# Shaping a nanobody interface against a bacterial NTPase

The target is a bacterial NTPase, or possibly one domain of it. The nanobody's site comprises one face of a helix, the loop that follows it, and a neighbouring loop running into a strand.

Target sequence: MKILLLTGVPGVGKTTVLRKVAAGLPDWRLAGFYTEEIRSGGERRGFRLVCFDGREGVMARTEFPGPRRVGKYGVDVAVIDALAASSLALEQAVDVYLVDEIGKMECLSEQFVAAIGRILESGKPVVATIALHGKGLIDQVKRRPDVQLWQVTWENRDRLPDDILAWLGKP

Starting nanobody sequence: QVQLVESGGGLVQVGGSLRLSCVVSGSNFRIYSVGWYRQAPGKRREMVADINGFGKTKYAGSVKGRFTISRDNAKKTSYLQMNNVKPEDTGVYYCRLSFFDEYWGQGTQVTVSS

Here is the predicted structure of the unmutated complex.
């Protein structure tokens, strides 16, 4: 019933908003992950997924070989599979799932797609960032009748963490 | 408001043991890495040990094998077990929480005497 998606242009601050929400829930059990850039010499070279308990893996790099690519980045689908299996598992103790991002790279993993489907049907609160554009799961989740979709903009991003905490029912 | 309270410091003889505690309130403790840092007189504050929410640890080379960091997420507490202490371990020991944001405790004095 409580599913919130945060969309917006790349670089607007969606990840920062989600991290601030996580920090604002001091007594909640959090599950899920967020994305960090990997940089070398000031140049973005890839991305890692970081679970809220500190597990992590390199999701994508320009140097990764193979046919699974998004833009200039090769994607390590096995890393996404493993972290989705652990951090998006359905657990009774979880108070909220926080996911950054339901995006093109992550959706190359069938395990991730299935895990998102399960948590959206679980009845547990979900707050996720989602790619501005995309097909498949990205489009399908936005069209669900039980989803609220909020835009992250330069004008509202600083107040959004408090708005989301209120939406979650933080006392 | 996030608060970190260190305790367990004091005077300890060379070769002895001491256990430091850092109790945290006001944060979602589990999502933060916890670090122990120390500052000797006239020196820069340096990392001693770190433990993330998953339990993965790091140690400074000077304490590896002698100190053990641990955490109890239910009690929102981190421990630093200091064994076989040396005079160079003397200093003020600080607890640090780190995630998007960071917080520091006020420190607890450890003095190693011969």
């Amino acid at each position: 019933m409580k599913i919130l998606l945060l969309t917006g242009v790349p670089g607007v601050g969606k990840t920062t908003v989600l991290r601030k929400v996580a920090a604002g829930l001091p007594d909640w059990r959090l599950a899920g992950f967020y994305t960090e850039e990997i940089r070398s010499g000031g140049e973005r070279r890839g991305f890692r997924l970081v679970c809220f308990d500190g597990r992590e893996g390199v999701m994508a790099r320009t140097e990764f070989p193979g046919p699974r690519r998004v833009g200039k980045y090769g994607v390590d689908v096995a890393v996404i599979d493993a972290l989705a299996a652990s951090s998006l598992a359905l657990e009774q103790a979880v108070d909220v799932y926080l996911v950054d991002e339901i995006g093109k790279m992550e959706c190359l993993s069938e395990q991730f797609v299935a895990a998102i489907g399960r948590i959206l049907e679980s009845g547990k609160p979900v707050v996720a960032t989602i790619a501005l554009h995309g097909k498949g799961l990205i489009d399908q989740v936005k069209r669900r009748p039980d989803v609220q979709l909020w835009q992250v903009t330069w004008e509202n991003r600083d107040r959004l963490p408090d708005d989301i905490l209120a939406w979650l029912g933080k006392p | 408001q996030v608060q970190l309270v260190e305790s367990g410091g004091g005077l300890v003889q060379v070769g002895g043991s001491l256990r430091l505690s850092c109790v945290v309130s006001g944060s979602n403790f589990r999502i933060y890495s916890v670090g122990w840092y120390r500052q000797a007189p006239g020196k820069r504050r340096e990392m001693v040990a770190d433990i993330n929410g998953f339990g993965k640890t790091k140690y400074a080379g000077s304490v590896k094998g002698r100190f053990t960091i641990s955490r109890d997420n239910a009690k929102k507490t981190s421990y630093l077990q200091m064994n076989n202490v040396k005079p160079e371990d003397t200093g003020v020991y600080y607890c640090r929480l780190s995630f998007f944001d960071e917080y520091w405790g006020q420190g607890t004095q450890v003095t190693v005497s011969s």

All structures and binding outcomes here are computed, with no experimental measurement behind them. Residues are numbered sequentially along each chain, not by an antibody scheme.

In the starting model, the binder's CDR3 residues F99 and F100 rest on the target helix around R19. In CDR1, N28 hydrogen-bonds to the backbone of target L25 and W28, while I31 lies against target A22 and F52. F54 of CDR2 pairs its backbone with that of target D53, and framework K76 forms a salt bridge with target D27. Each step mutates the parent sequence, meaning the best design so far.

## The three binding loops

It is the R30S+S33R+G53S variant that is assessed first, and its predicted binding is far weaker than that of the parent sequence. Beforehand, binder R30 sits near the like-charged target R29, S33 has no stable contact, and G53 only grazes target D53. Removing R30 might ease repulsion, yet the variant cannot be placed reliably, and no single mutation can be blamed.

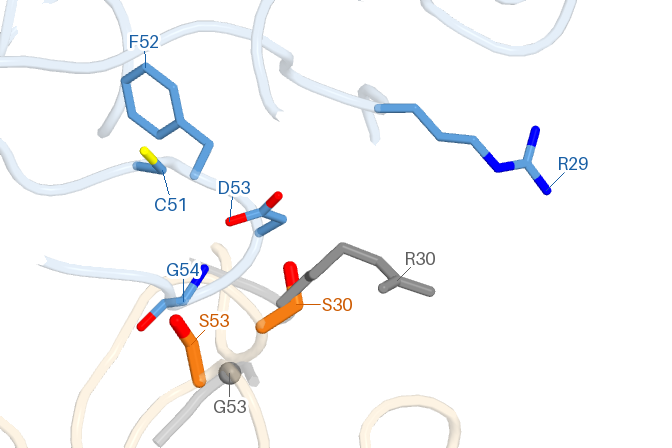
R30S and G53S near target R29, F52 and D53, with old side chains in gray, new ones in orange and target residues in blue. In every panel, a dashed line is a polar contact in that particular model; some don't hold up in repeat predictions, and the text doesn't count them.

In silico, the I31V+F99H+F100H variant's affinity declines steeply, and no dependable binding mode emerges. Valine shortens the side chain facing target A22 and F52, while histidines replace both phenyl rings beside target R19. The combination plausibly removes too much nonpolar surface.

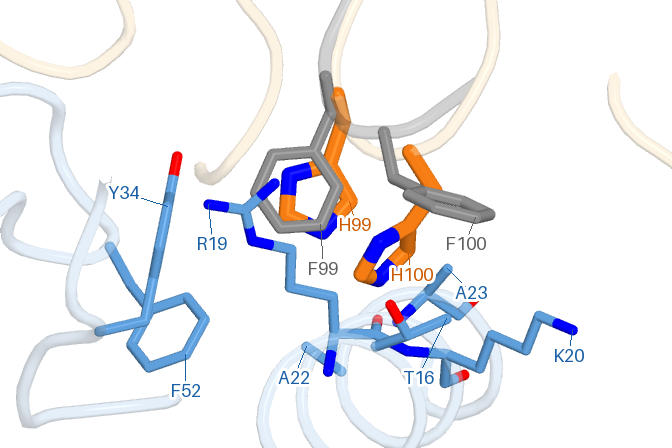
F99H and F100H, overlaid on the earlier design's pose, beside target R19, K20, A22, Y34 and F52.

It seems from the modelling that the F54Y variant binds about as strongly as the parent sequence, which is retained. Tyrosine keeps the backbone hydrogen bond to target D53 and the contacts with target D53 and R55. Its added hydroxyl appears to contribute little.

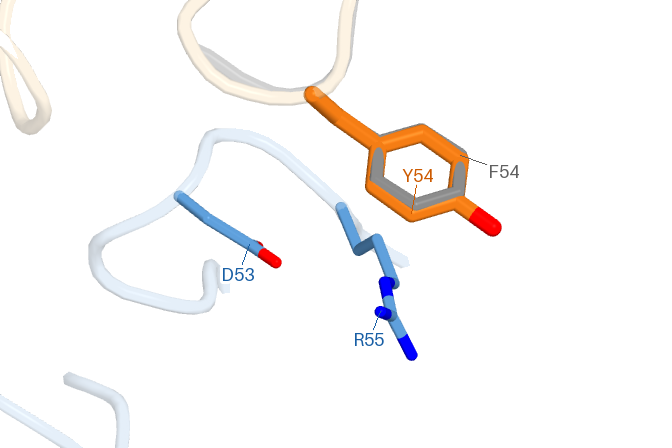
F54Y beside target D53 and R55.

For the S27V+N28I+Y32V variant, predicted binding is far weaker, and the complex is left uncertain. Binder S27 and Y32 only skim target P26 and A23, respectively, whereas N28 bonds to the backbone of the target loop. Isoleucine cannot make an amide's hydrogen bonds, a likely cause that this step does not isolate.

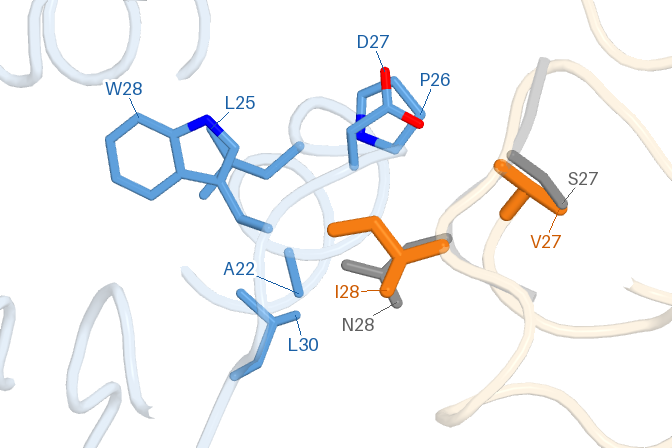
N28I and S27V, overlaid on the earlier design's pose, near target L25, P26, W28 and L30.

In silico, the S27L+S33R+F99Y variant's affinity improves, and it becomes the parent sequence. Binder position 99 gives up contacts with target A22, Y34 and F52, but stays against target R19 and gains a hydrogen bond to its backbone. Binder L27 remains marginal to target P26, and R33 finds no steady partner. The new bond is the most visible explanation, although the three mutations share the result.

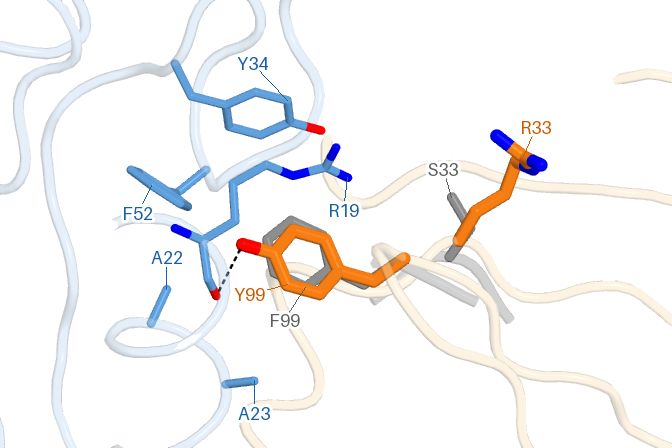
F99Y and S33R with target R19, A22, A23, Y34 and F52.

## CDR1 and the end of the helix

The Y32L variant seems, by prediction, to bind far less strongly than the new parent sequence, and it has no well-defined placement. Binder Y32 makes only glancing contact with target A23, so the contacts do not explain the loss. The ring may instead support the shape of the binding loops.

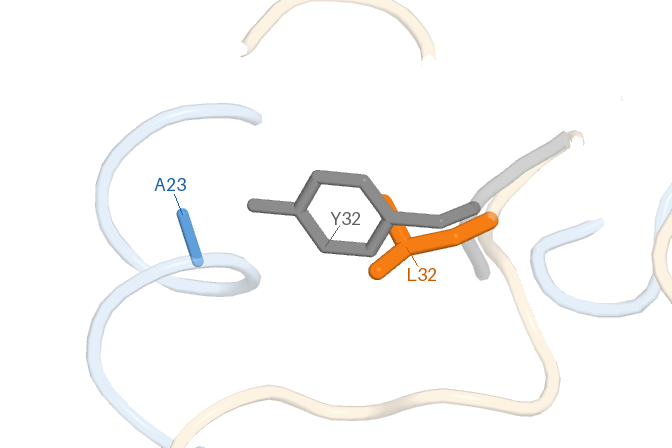
Y32L, overlaid on the earlier design's pose, near target A23.

It is the I31L variant that is assessed next, and its computed binding is far weaker. Binder I31 fits against target A22 and F52, whereas the leucine variant yields no trustworthy complex. The two side chains match in size but branch differently, suggesting that shape matters here as well as hydrophobicity.

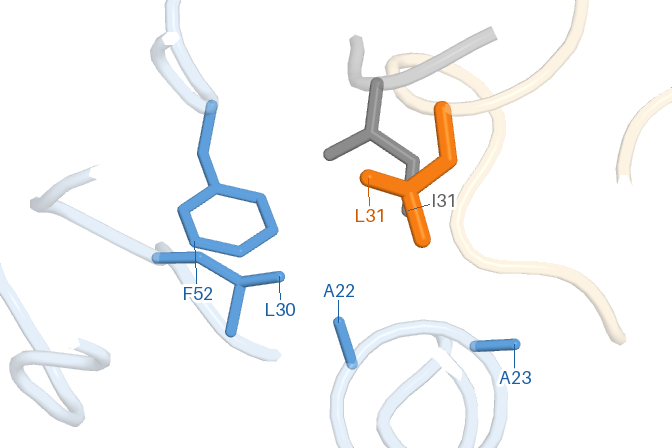
I31L among target A22, A23, L30 and F52.

In silico, the L27W+I31W+Y99D variant's affinity falls sharply, leaving its contacts unresolved. One tryptophan replaces a peripheral leucine near target P26, and the other may crowd the space by target A22 and F52. Aspartate might attract target R19 but lacks tyrosine's reach and ring. These effects cannot be separated.

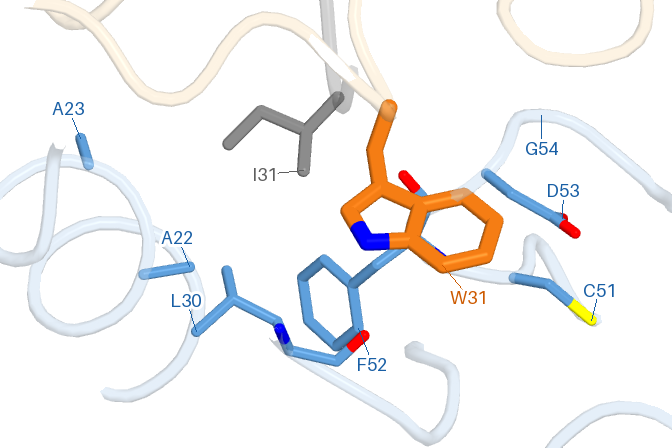
I31W, overlaid on the earlier design's pose, among target A22, A23, L30 and F52.

## CDR3 on the helix face

It seems from the models that the F100L variant binds more strongly, and the mutation is carried forward. In the parent sequence, binder F100 contacts target T16, R19 and K20; leucine keeps R19 and K20. No new contact explains the gain, though an aliphatic side chain may fit better along the hydrocarbon stems of these basic residues.

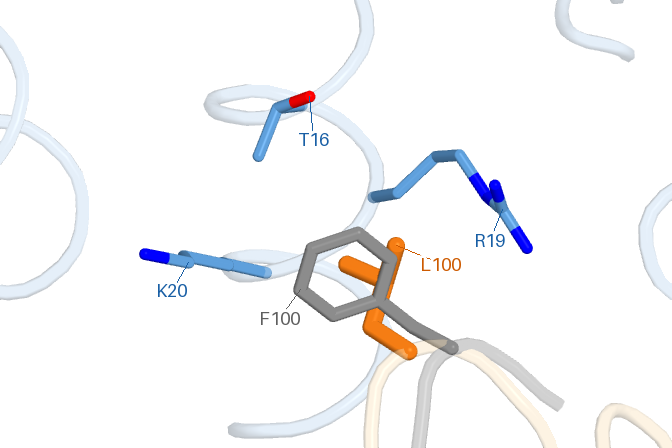
F100L against target T16, R19 and K20.

With L27T+G53E+Y99F, predicted binding is far weaker, and no clear docking position is found. Phenylalanine lacks the hydroxyl that presumably bonds to the backbone of target R19, while glutamate brings bulk and negative charge near target D53. Either could be costly, and a role for the threonine beside target P26 is not excluded.

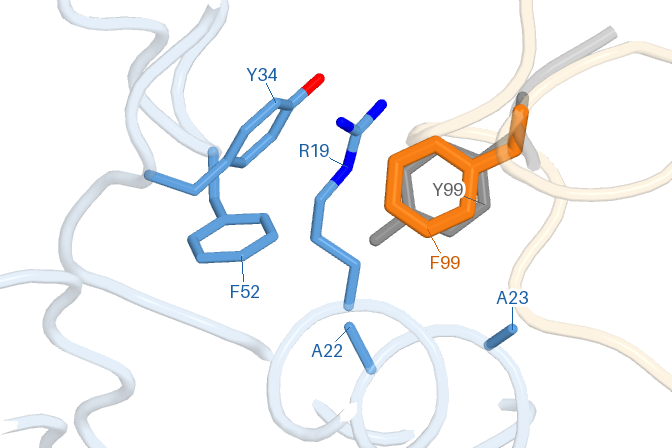
Y99F near target R19, A22, A23, Y34 and F52.

In silico, the Y99E variant's affinity drops far below that of the parent sequence. Binder Y99 lies against target R19 and A23 and bonds to the R19 backbone; with glutamate, no credible arrangement emerges. A charge complementary to arginine is apparently no substitute for the ring and its hydroxyl.

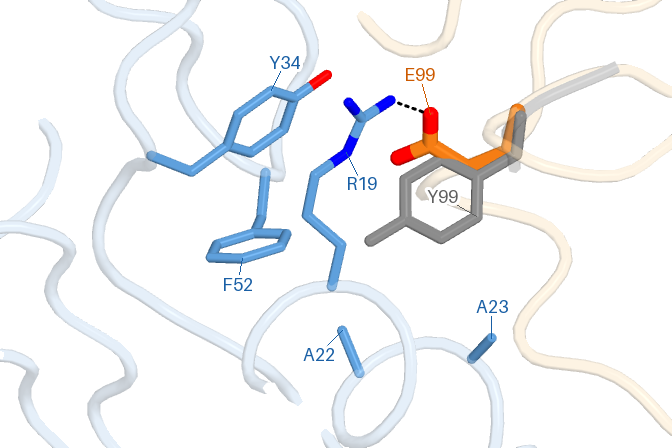
Y99E near target R19, A22, A23, Y34 and F52.

## CDR2, the strand and the interface margins

The G53N variant seems, in the model, to bind far less strongly. Binder G53 lightly brushes target D53 and G54, while asparagine adds a hydrogen bond to the backbone of target F52. That bond evidently does not repay the cost of replacing glycine, whose small size or backbone freedom may let CDR2 approach closely.

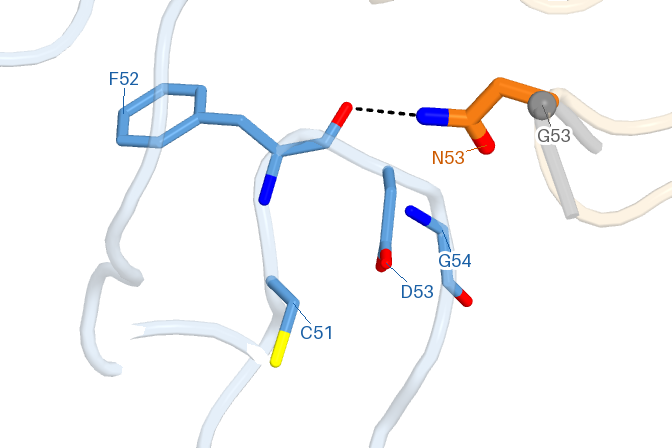
G53N beside target C51, F52, D53 and G54.

It is the L27S+G53S+L100F variant that follows, and its predicted binding is far weaker, with no settled orientation. Two mutations restore starting residues, near target P26 and against target R19 and K20, the latter undoing an earlier gain. Serine also adds a side chain at binder position 53, where the asparagine result suggests that glycine matters.

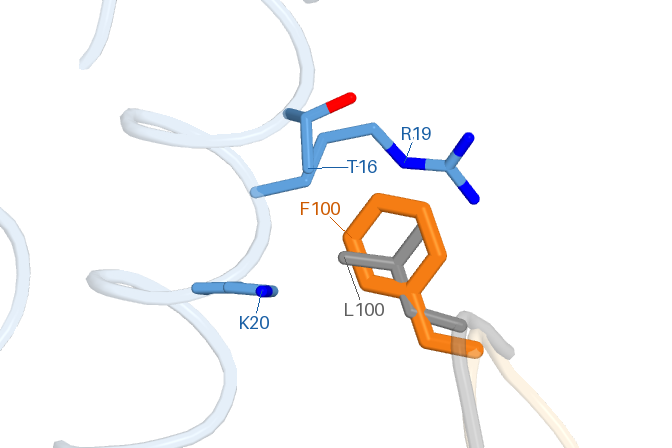
L100F against target T16, R19 and K20.

In silico, the G26R+F54H variant's affinity improves, and both mutations enter the parent sequence. Binder R26, like the glycine before it, only skirts target P26. Binder H54 keeps the backbone bond to target D53 and the packing against D53 and R55, but loses contact with target G54. A smaller, more polar ring may suit these charged neighbours, although the contacts neither explain the gain nor assign it to one mutation.

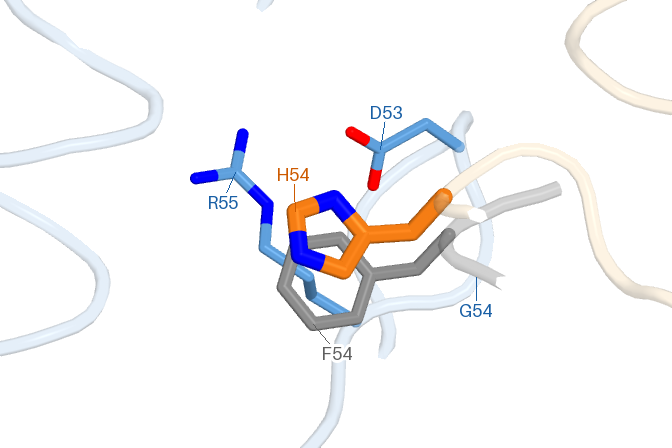
F54H beside target D53, G54 and R55.

It seems from the prediction that the R30E+L100V variant binds far less strongly, and its position on the target is uncertain. Binder R30 rests against target R29 and D53, so glutamate could exchange repulsion from the first for repulsion from the second. Valine may also be too short to cover target R19 and K20. Neither mutation is tested alone.

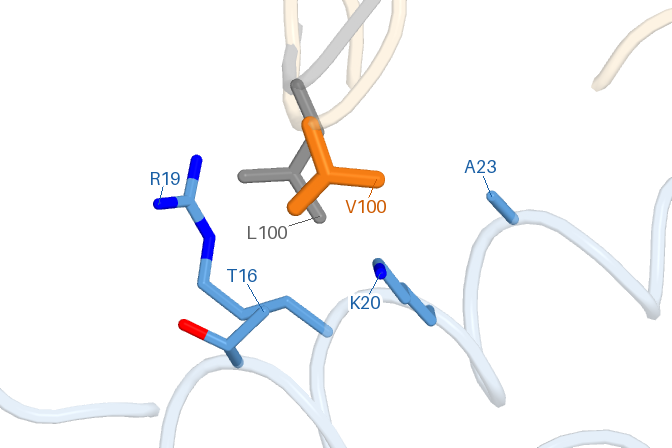
L100V near target T16, R19, K20 and A23.

For the N52R variant, predicted binding is weaker than that of the parent sequence. Arginine stays against target G54 and forms a salt bridge with target E56, and binder H54 also gains contact with target G54. However, the asparagine's hydrogen bond to that glycine's backbone disappears. The lost bond may be worth more than the new ion pair.

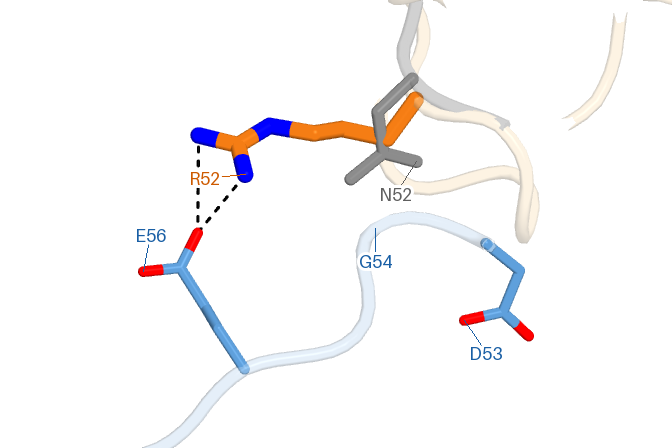
N52R near target D53, G54 and E56.

## The hydrophobic patch between helix and strand

In silico, I31L, now made in the current parent sequence, lowers affinity and is not kept. Leucine retains the contacts with target A22, A23 and F52 and adds target L30. In CDR2, however, binder G53 loses a backbone hydrogen bond that it makes to target D53 in this parent sequence, and binder H54 shifts its packing from target D53 to G54. Altered branching in CDR1 thus appears to disturb the neighbouring loop.

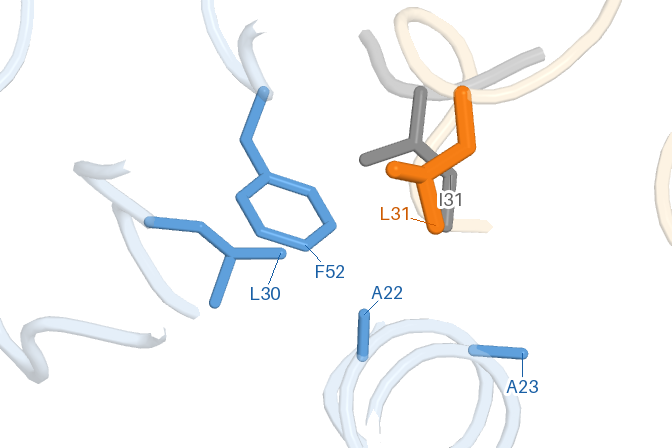
I31L with target A22, A23, L30 and F52.

## What the target asks of a binder

The best design carries G26R+S27L+S33R+F54H+F99Y+F100L. It is predicted to bind far better than the starting nanobody, and its interface is modelled with confidence.

Final sequence: QVQLVESGGGLVQVGGSLRLSCVVSRLNFRIYRVGWYRQAPGKRREMVADINGHGKTKYAGSVKGRFTISRDNAKKTSYLQMNNVKPEDTGVYYCRLSYLDEYWGQGTQVTVSS

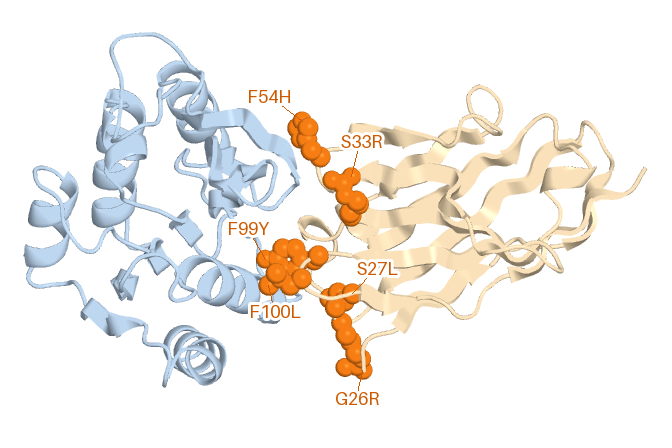
The whole final complex, with the target in pale blue, the binder in pale orange and side chains that differ from the start as orange spheres.

The predictions favor a binder that hydrogen-bonds to exposed target backbone and fits the nonpolar surfaces alongside it. On the helix, this means tyrosine at binder position 99, bonded to target R19, and leucine at 100, lying along target R19 and K20. In CDR1, it means N28 facing the backbone of target L25 and W28, and I31 against target A22, A23 and F52. Framework K76, never varied, engages target P26 and D27. In CDR2, the favored arrangement is N52 bonded to target G54, followed by glycine and an aromatic residue, here histidine, whose backbones both bond to target D53.

The predictions disfavor leucine at binder positions 31 and 32, an acid at 99, and the replacements tried for G53. Binder R26, L27 and R33 accompany gains but have no demonstrated role of their own. Above all, the models favor preserving shape and the existing backbone bonds over trading them for an extra contact or a complementary charge.